# Nanobody variants against a PemK/MazF toxin

The target is a type II toxin-antitoxin system PemK/MazF family toxin from Faecalibacterium prausnitzii.

Target sequence: MNGCFHRGEIYHILPEDNETGSEQYSGRPAIIVSNEANNKFAPTLEVVYLTTKPKKALPTHVSIEAARFRSIALCEQVHTVAKTRVGDYIDKLSKYEVEDVDAAIVISLGLENALAAARK

Starting nanobody, numbered sequentially like the target: QVQLAESGGGLVQAGGSLRLSCAASGRTSSLYTMGWFRQAPGKERDFVAGIFVSTGFTYYADSVKGRFTITRDNYKNTLYLQMDSLKPEDTAVYYCKGLHLSADGDYLESVWGQGTLVTVSS

Predicted complex (target, then binder):
């Protein structure tokens, strides 16, 4: 029952076990971007972190409103995290926000041309 | 600033066809993707079809594959949705959406048209 994770859901991701202190309460908000088979069966997830203050402008940064505060998804930084680091559920992306994040991931991984070529 | 304006909605019988248009104006070079969403009463906006501006790669919701075709005229900055074999469940307000670089250049965000109503009668 626990551990039903779905693409587009936003959770806090807790720091590693030996990185305690002030960070253990807050965690970092992240969007689950791994596919549904991975989310069900694997011990890890692929996530994209949210921030309110990105350090630089990139076309792979996407504006997200789902977490009640305006946040930026850092779609160029896909991370693998253990399910044991997943903290509280925060919210989930709207359907259009999922589409925006998906587009930014395609751009970040350089897949635009590969997808276009595969159609011929 | 990017502005989007839809047209082409209307009333059509099941099995019929419609073509929607979305004219883009303003900073259209800032667009990375364009697409169509639709919203039935009491529901959130659902994805219909999208296109990557740079490559022309198109993608569709499963419910419309084979019936709907998205195209874009790069010269006119106009997005089209050809809707064939329409069903009553296609009834919705259809919105044009663009994913564009924000005015200050810091991130991508969505911009929306005002919507155009499509009603499919049985």
């Amino acid at each position: 029952m626990n551990g039903c994770f779905h693409r587009g859901e936003i959770y806090h991701i807790l720091p590693e076990d030996n990185e305690t202190g002030s960070e253990q309460y807050s965690g970092r908000p992240a969007i689950i971007v791994s596919n549904e088979a991975n989310n069900k069966f694997a011990p890890t997830l692929e996530v994209v972190y949210l921030t309110t203050k990105p350090k630089k402008a990139l076309p792979t940064h996407v504006s997200i409103e789902a977490a009640r505060f305006r946040s930026i998804a850092l779609c160029e930084q896909v991370h693998t995290v253990a399910k044991t680091r997943v903290g509280d559920y925060i919210d989930k992306l709207s359907k259009y926000e999922v589409e925006d994040v998906d587009a930014a991931i395609v751009i970040s991984l350089g897949l635009e041309n590969a997808l276009a070529a595969a159609r011929k | 600033q990017v502005q989007l304006a839809e047209s082409g909605g209307g009333l059509v019988q099941a099995g019929g066809s419609l073509r929607l248009s979305c004219a883009a104006s303003g900073r259209t070079s800032s667009l990375y993707t364009m697409g169509w969403f639709r919203q039935a009463p009491g529901k959130e906006r659902d994805f219909v079809a999208g296109i990557f501006v740079s490559t022309g790669f198109t993608y569709y919701a499963d419910s419309v594959k084979g019936r709907f075709t998205i195209t874009r005229d790069n010269y006119k900055n106009t997005l089209y949705l050809q809707m064939d074999s329409l069903k009553p469940e296609d009834t919705a307000v259809y919105y044009c959406k663009g994913l564009h670089l924000s005015a200050d250049g810091d991130y991508l965000e969505s911009v929306w048209g005002q919507g155009t109503l499509v009603t499919v009668s049985s």

Every structure and effect on binding described here comes from computation, not experiment.

## F52L and G56R

According to the structural model, F52L with G56R greatly decreases binding. In the starting design, our first baseline, F52 of CDR2 packs against the target's helical residues A103, V106 and E112, while the binder's G56 makes no lasting contact. The variant has no reliable pose, so its contacts cannot be read.

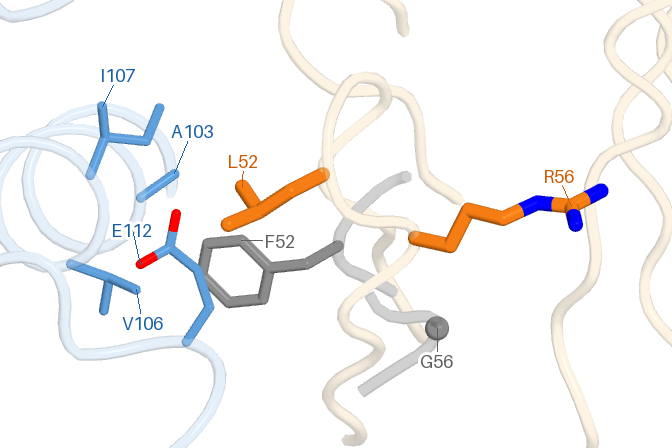
F52L and G56R near target A103, V106 and E112, with old side chains gray, new ones orange and target residues blue. In every panel, a dashed line is a polar contact in that particular model; the description keeps to bonds found in a majority of the models.

## F52L and F57Y

With F52L and F57Y, the binder is predicted to bind much less tightly. L52 only grazes target V106 and L115, suggesting that leucine cannot fill the space of the ring. Also in CDR2, Y57 keeps phenylalanine's packing on target L115 and A116 but loses R119.

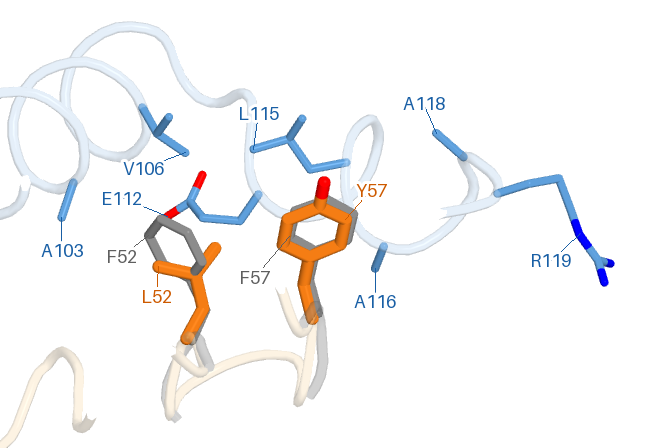
F52L and F57Y beside target A103, V106, L115, A116 and R119.

## Y32L, F52L and H100G

The predicted effect of Y32L, F52L and H100G on binding is a large reduction, with no dependable pose. The baseline's Y32, in CDR1, rests on target P59 and I107, whereas H100 in CDR3 has no steady partner. F52L is the recurring suspect, although it never appears alone.

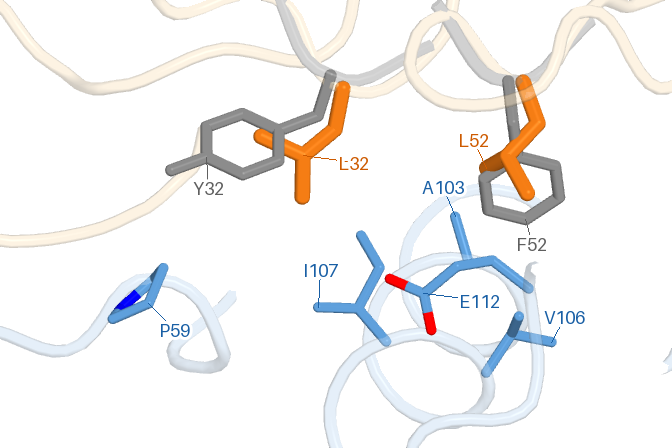
Y32L and F52L near target P59, A103, V106 and I107.

## F52Y and Y59G

What F52Y and Y59G produce is far weaker predicted binding and an uncertain pose. Tyrosine adds a hydroxyl against a largely nonpolar patch. Glycine removes the CDR2 side chain that packs on and hydrogen-bonds to target E99. Either could be responsible.

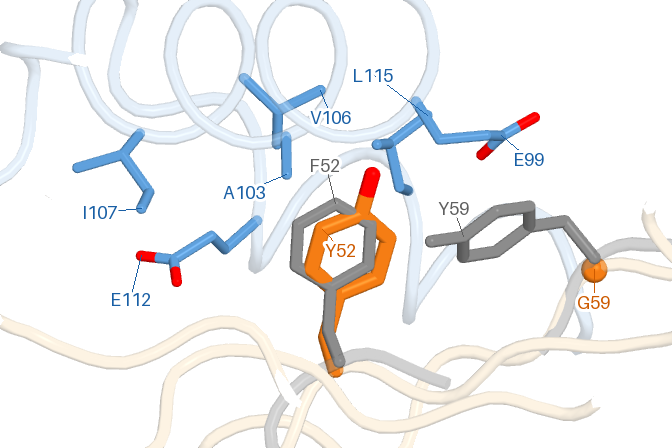
F52Y and Y59G near target E99, A103, V106 and E112.

## S54F, Y59W and G105L

Given S54F, Y59W and G105L, the variant is expected to fall far short of the baseline, and cannot be placed reliably. The first two remove CDR2 hydroxyls that hydrogen-bond to target E112 and E99, respectively. The third adds bulk where CDR3 brushes target A57. Crowding and lost polar contacts are both plausible causes.

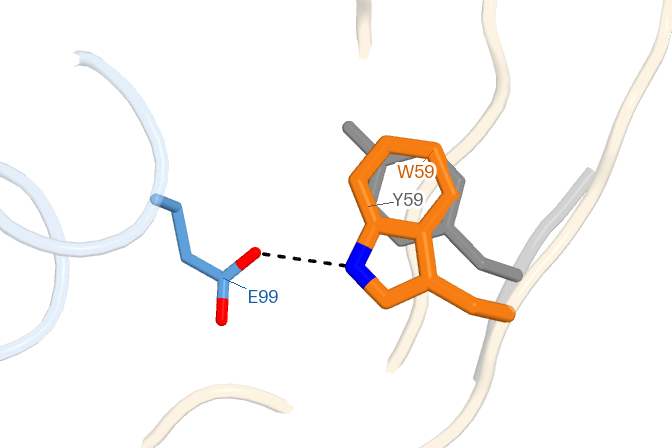
Y59W beside target E99.

## S54Q, D106N and S110R

According to the model, S54Q, D106N and S110R together increase binding, and this variant becomes the baseline. In CDR3, R110 keeps serine's packing on target Y96, replaces the hydrogen bond to D100 with a salt bridge, and reaches the backbone of S63. A long, positive side chain seems well suited to this acidic spot.

The binder's N106 still packs on target A57 and adds a backbone hydrogen bond with L58, while Q54 gives up the bond to target E112. No single substitution can claim the gain.

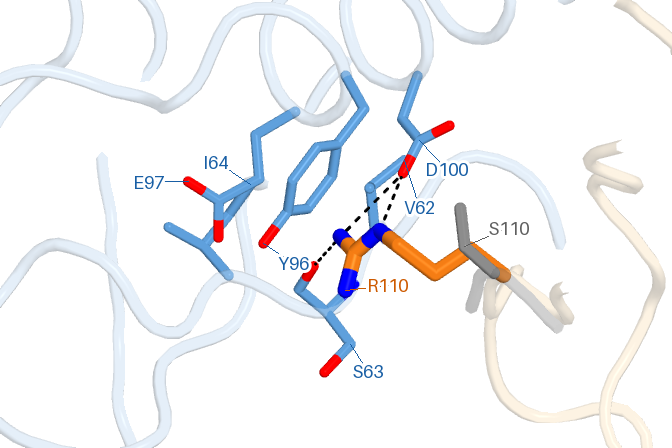
S110R among target S63, Y96 and D100.

## T55Y, F57L and L101E

With T55Y, F57L and L101E, the binder is predicted to bind less tightly. In CDR2, Y55 extends its packing from target E112 to N113, but L57 loses target R119. In CDR3, E101 abandons leucine's contact with target P59, a poor partner for a charge. The losses apparently outweigh the addition.

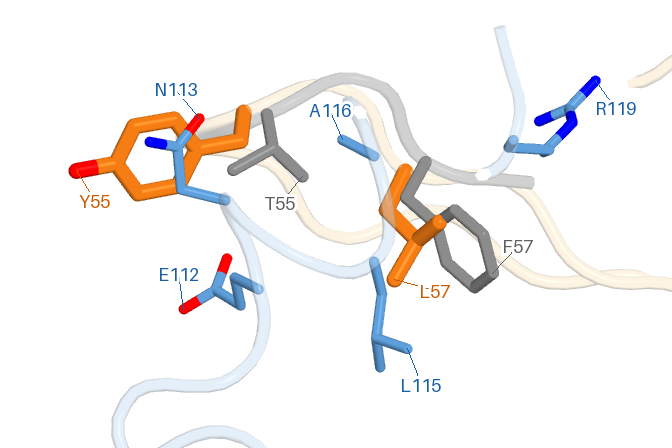
T55Y and F57L beside target E112, N113, L115, A116 and R119.

## Y32D and T58E

The computed effect of Y32D and T58E on binding is a reduction. The binder's residue 32 still packs on target I107, and residue 58 in CDR2 keeps its backbone hydrogen bond to target R119, so the contacts offer no explanation. Added negative charge may be unwelcome on this acid-rich face.

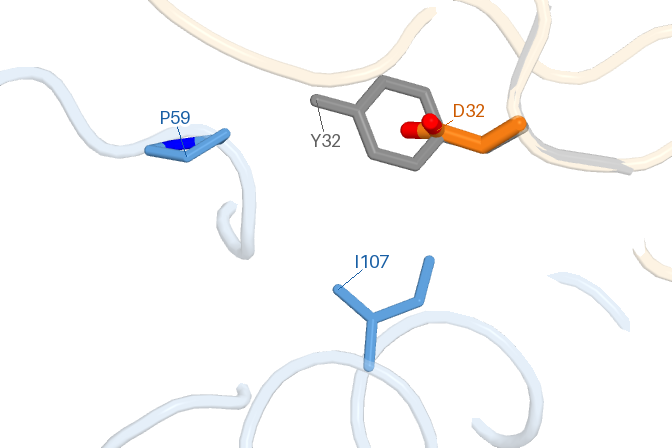
Y32D near target P59 and I107.

## L99H and L101W

What L99H and L101W produce is much weaker predicted binding, without a trustworthy pose. These CDR3 leucines pack on target D100 and P59, respectively. Rigid rings may fit poorly where the more flexible leucines sit.

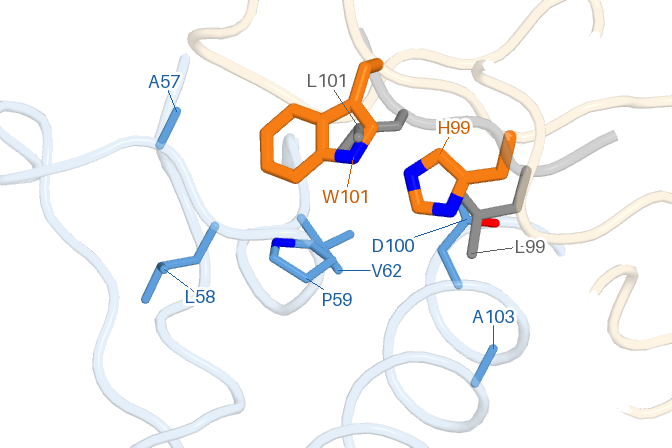
L99H and L101W near target P59, V62, D100 and A103.

## Y32K and Y107L

Given Y32K and Y107L, the variant is expected to surpass the baseline in binding, and both substitutions carry forward. K32 preserves the packing on target I107. In CDR3, L107 keeps target H61 but lets go of the strand residues S63 and I72.

Elsewhere, the binder's K97 gains packing on target Y96, and its L108 on target A104, so the smaller residue may let CDR3 settle differently. Lysine's success in this pair, against aspartate's earlier loss, also fits a charge preference at position 32, though neither is tested alone.

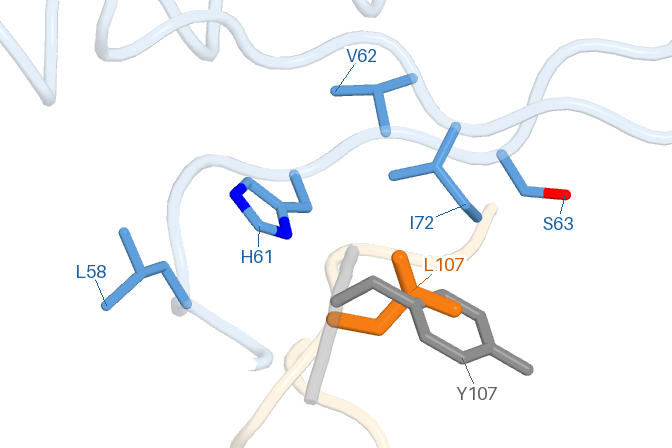
Y107L beside target H61, S63 and I72.

## T58I, Y59R and L101N

According to the model, T58I, Y59R and L101N decrease binding. R59 trades tyrosine's packing and hydrogen bond for a salt bridge with target E99. I58 loses the backbone bond to target R119, and N101 only skims target P59.

The binder's framework E44 gains a salt bridge to target K95, while its R110 loses one that the baseline makes with target E65. New charge pairs do not guarantee a better interface.

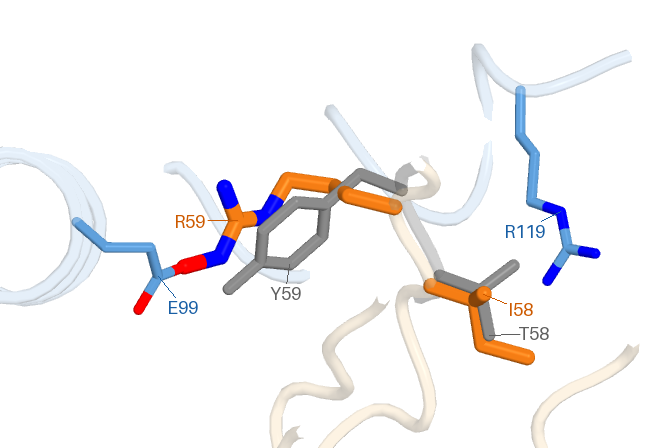
T58I and Y59R beside target R119 and E99.

## T55G and G105P

With T55G and G105P, the binder is predicted to bind more tightly, making this the new baseline. G55 gives up threonine's packing on target E112 and N113 and only brushes N113 and A116, but the binder's Q54 now packs on E112.

P105 lightly touches target A57 where glycine grazed P59, and the binder's N106 loses its packing on A57. These contacts hardly explain a gain. Glycine may ease the CDR2 turn, or proline may stiffen CDR3.

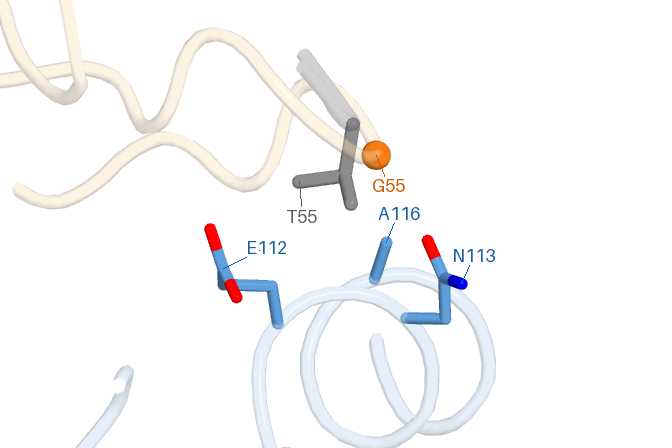
T55G near target E112, N113 and A116.

## F52H and L107P

The predicted effect of F52H and L107P on binding is a large reduction. H52 keeps the packing on target A103, V106 and E112 and even hydrogen-bonds to E112, but burying a polar ring may be costly. P107 keeps target H61 and loses A57, while the binder's neighbouring L108 loses target V62. Proline may therefore also distort this stretch of CDR3.

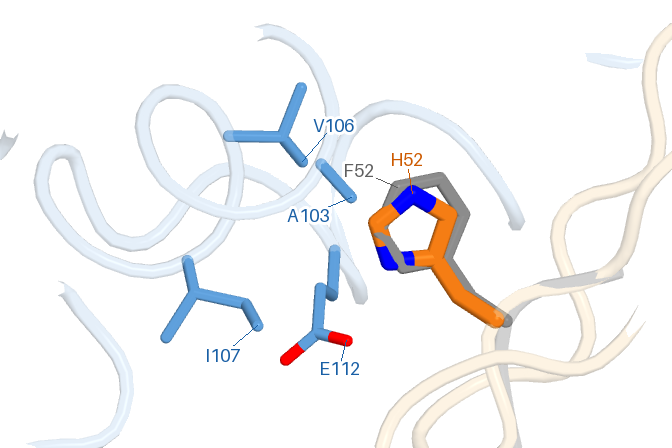
F52H against target A103, V106 and E112.

## F52V, F57L and L99E

What F52V, F57L and L99E produce is far weaker predicted binding, with no credible pose. Two CDR2 rings that cover the target's helices give way to smaller side chains. The binder's residue 99 also becomes acidic beside target D100, which probably invites repulsion.

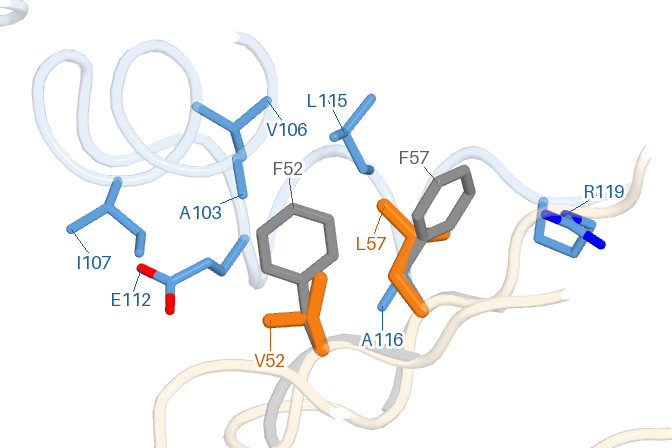
F52V and F57L, laid onto the earlier design's pose, near target A103, V106, L115, A116 and R119.

## N106S and R110N

Given N106S and R110N, the variant is expected to bind far more weakly than the baseline. At binder position 106, the contacts are faint both before and after. N110 hydrogen-bonds to target D100 but loses arginine's salt bridges to E65 and D100, its bond to S63 and its packing on Y96. The binder's K97 also loses Y96. Losing arginine is the likelier cause.

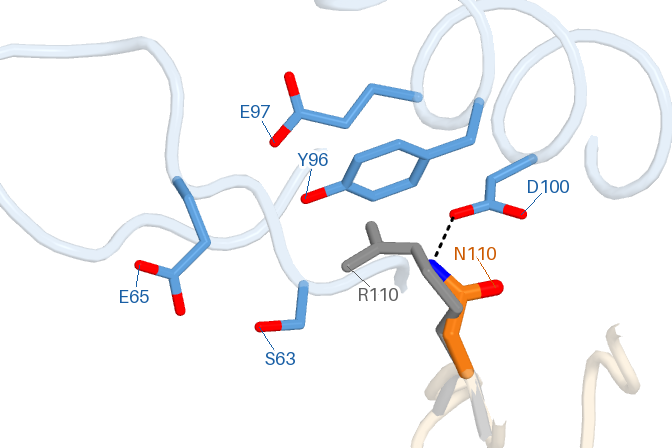
R110N among target S63, E65, Y96 and D100.

## What this target wants from a binder

The best design is the T55G and G105P variant, which also carries Y32K, S54Q, D106N, Y107L and S110R. Its interface is modelled with confidence, and its predicted binding is far better than the start's.

Final sequence: QVQLAESGGGLVQAGGSLRLSCAASGRTSSLKTMGWFRQAPGKERDFVAGIFVQGGFTYYADSVKGRFTITRDNYKNTLYLQMDSLKPEDTAVYYCKGLHLSADPNLLERVWGQGTLVTVSS

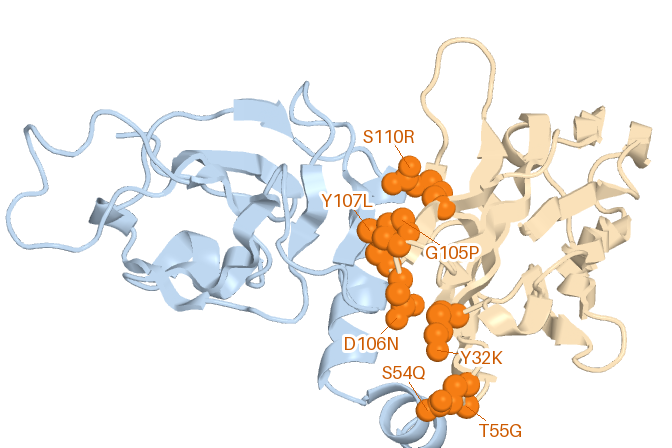
The final complex, with the target pale blue, the binder pale orange and side chains that differ from the start as orange spheres.

In CDR2, the predictions favor F52 on target A103, V106 and E112, F57 on target L115, A116 and R119, and Y59 on target E99. Every variant replacing one of these rings fares worse, and far worse whenever F52 goes, although other substitutions always accompany the change.

In CDR3, they favor positive side chains facing the target's acids: K97 toward E99 and D100, and R110 toward E65 and D100. Leucines suit binder positions 99, 101, 107 and 108, with L108 also pairing its backbone with target H61. The untested framework contacts persist: F37, F47 and W112 cover target Y96 and E99, while E44 and D46 meet target K95.

K32, G55 and P105 belong to favorable combinations, with their individual contributions unresolved. The predictions argue against adding acidic residues, replacing the CDR2 rings, putting polar or bulky side chains at binder positions 99 and 101, or shortening R110.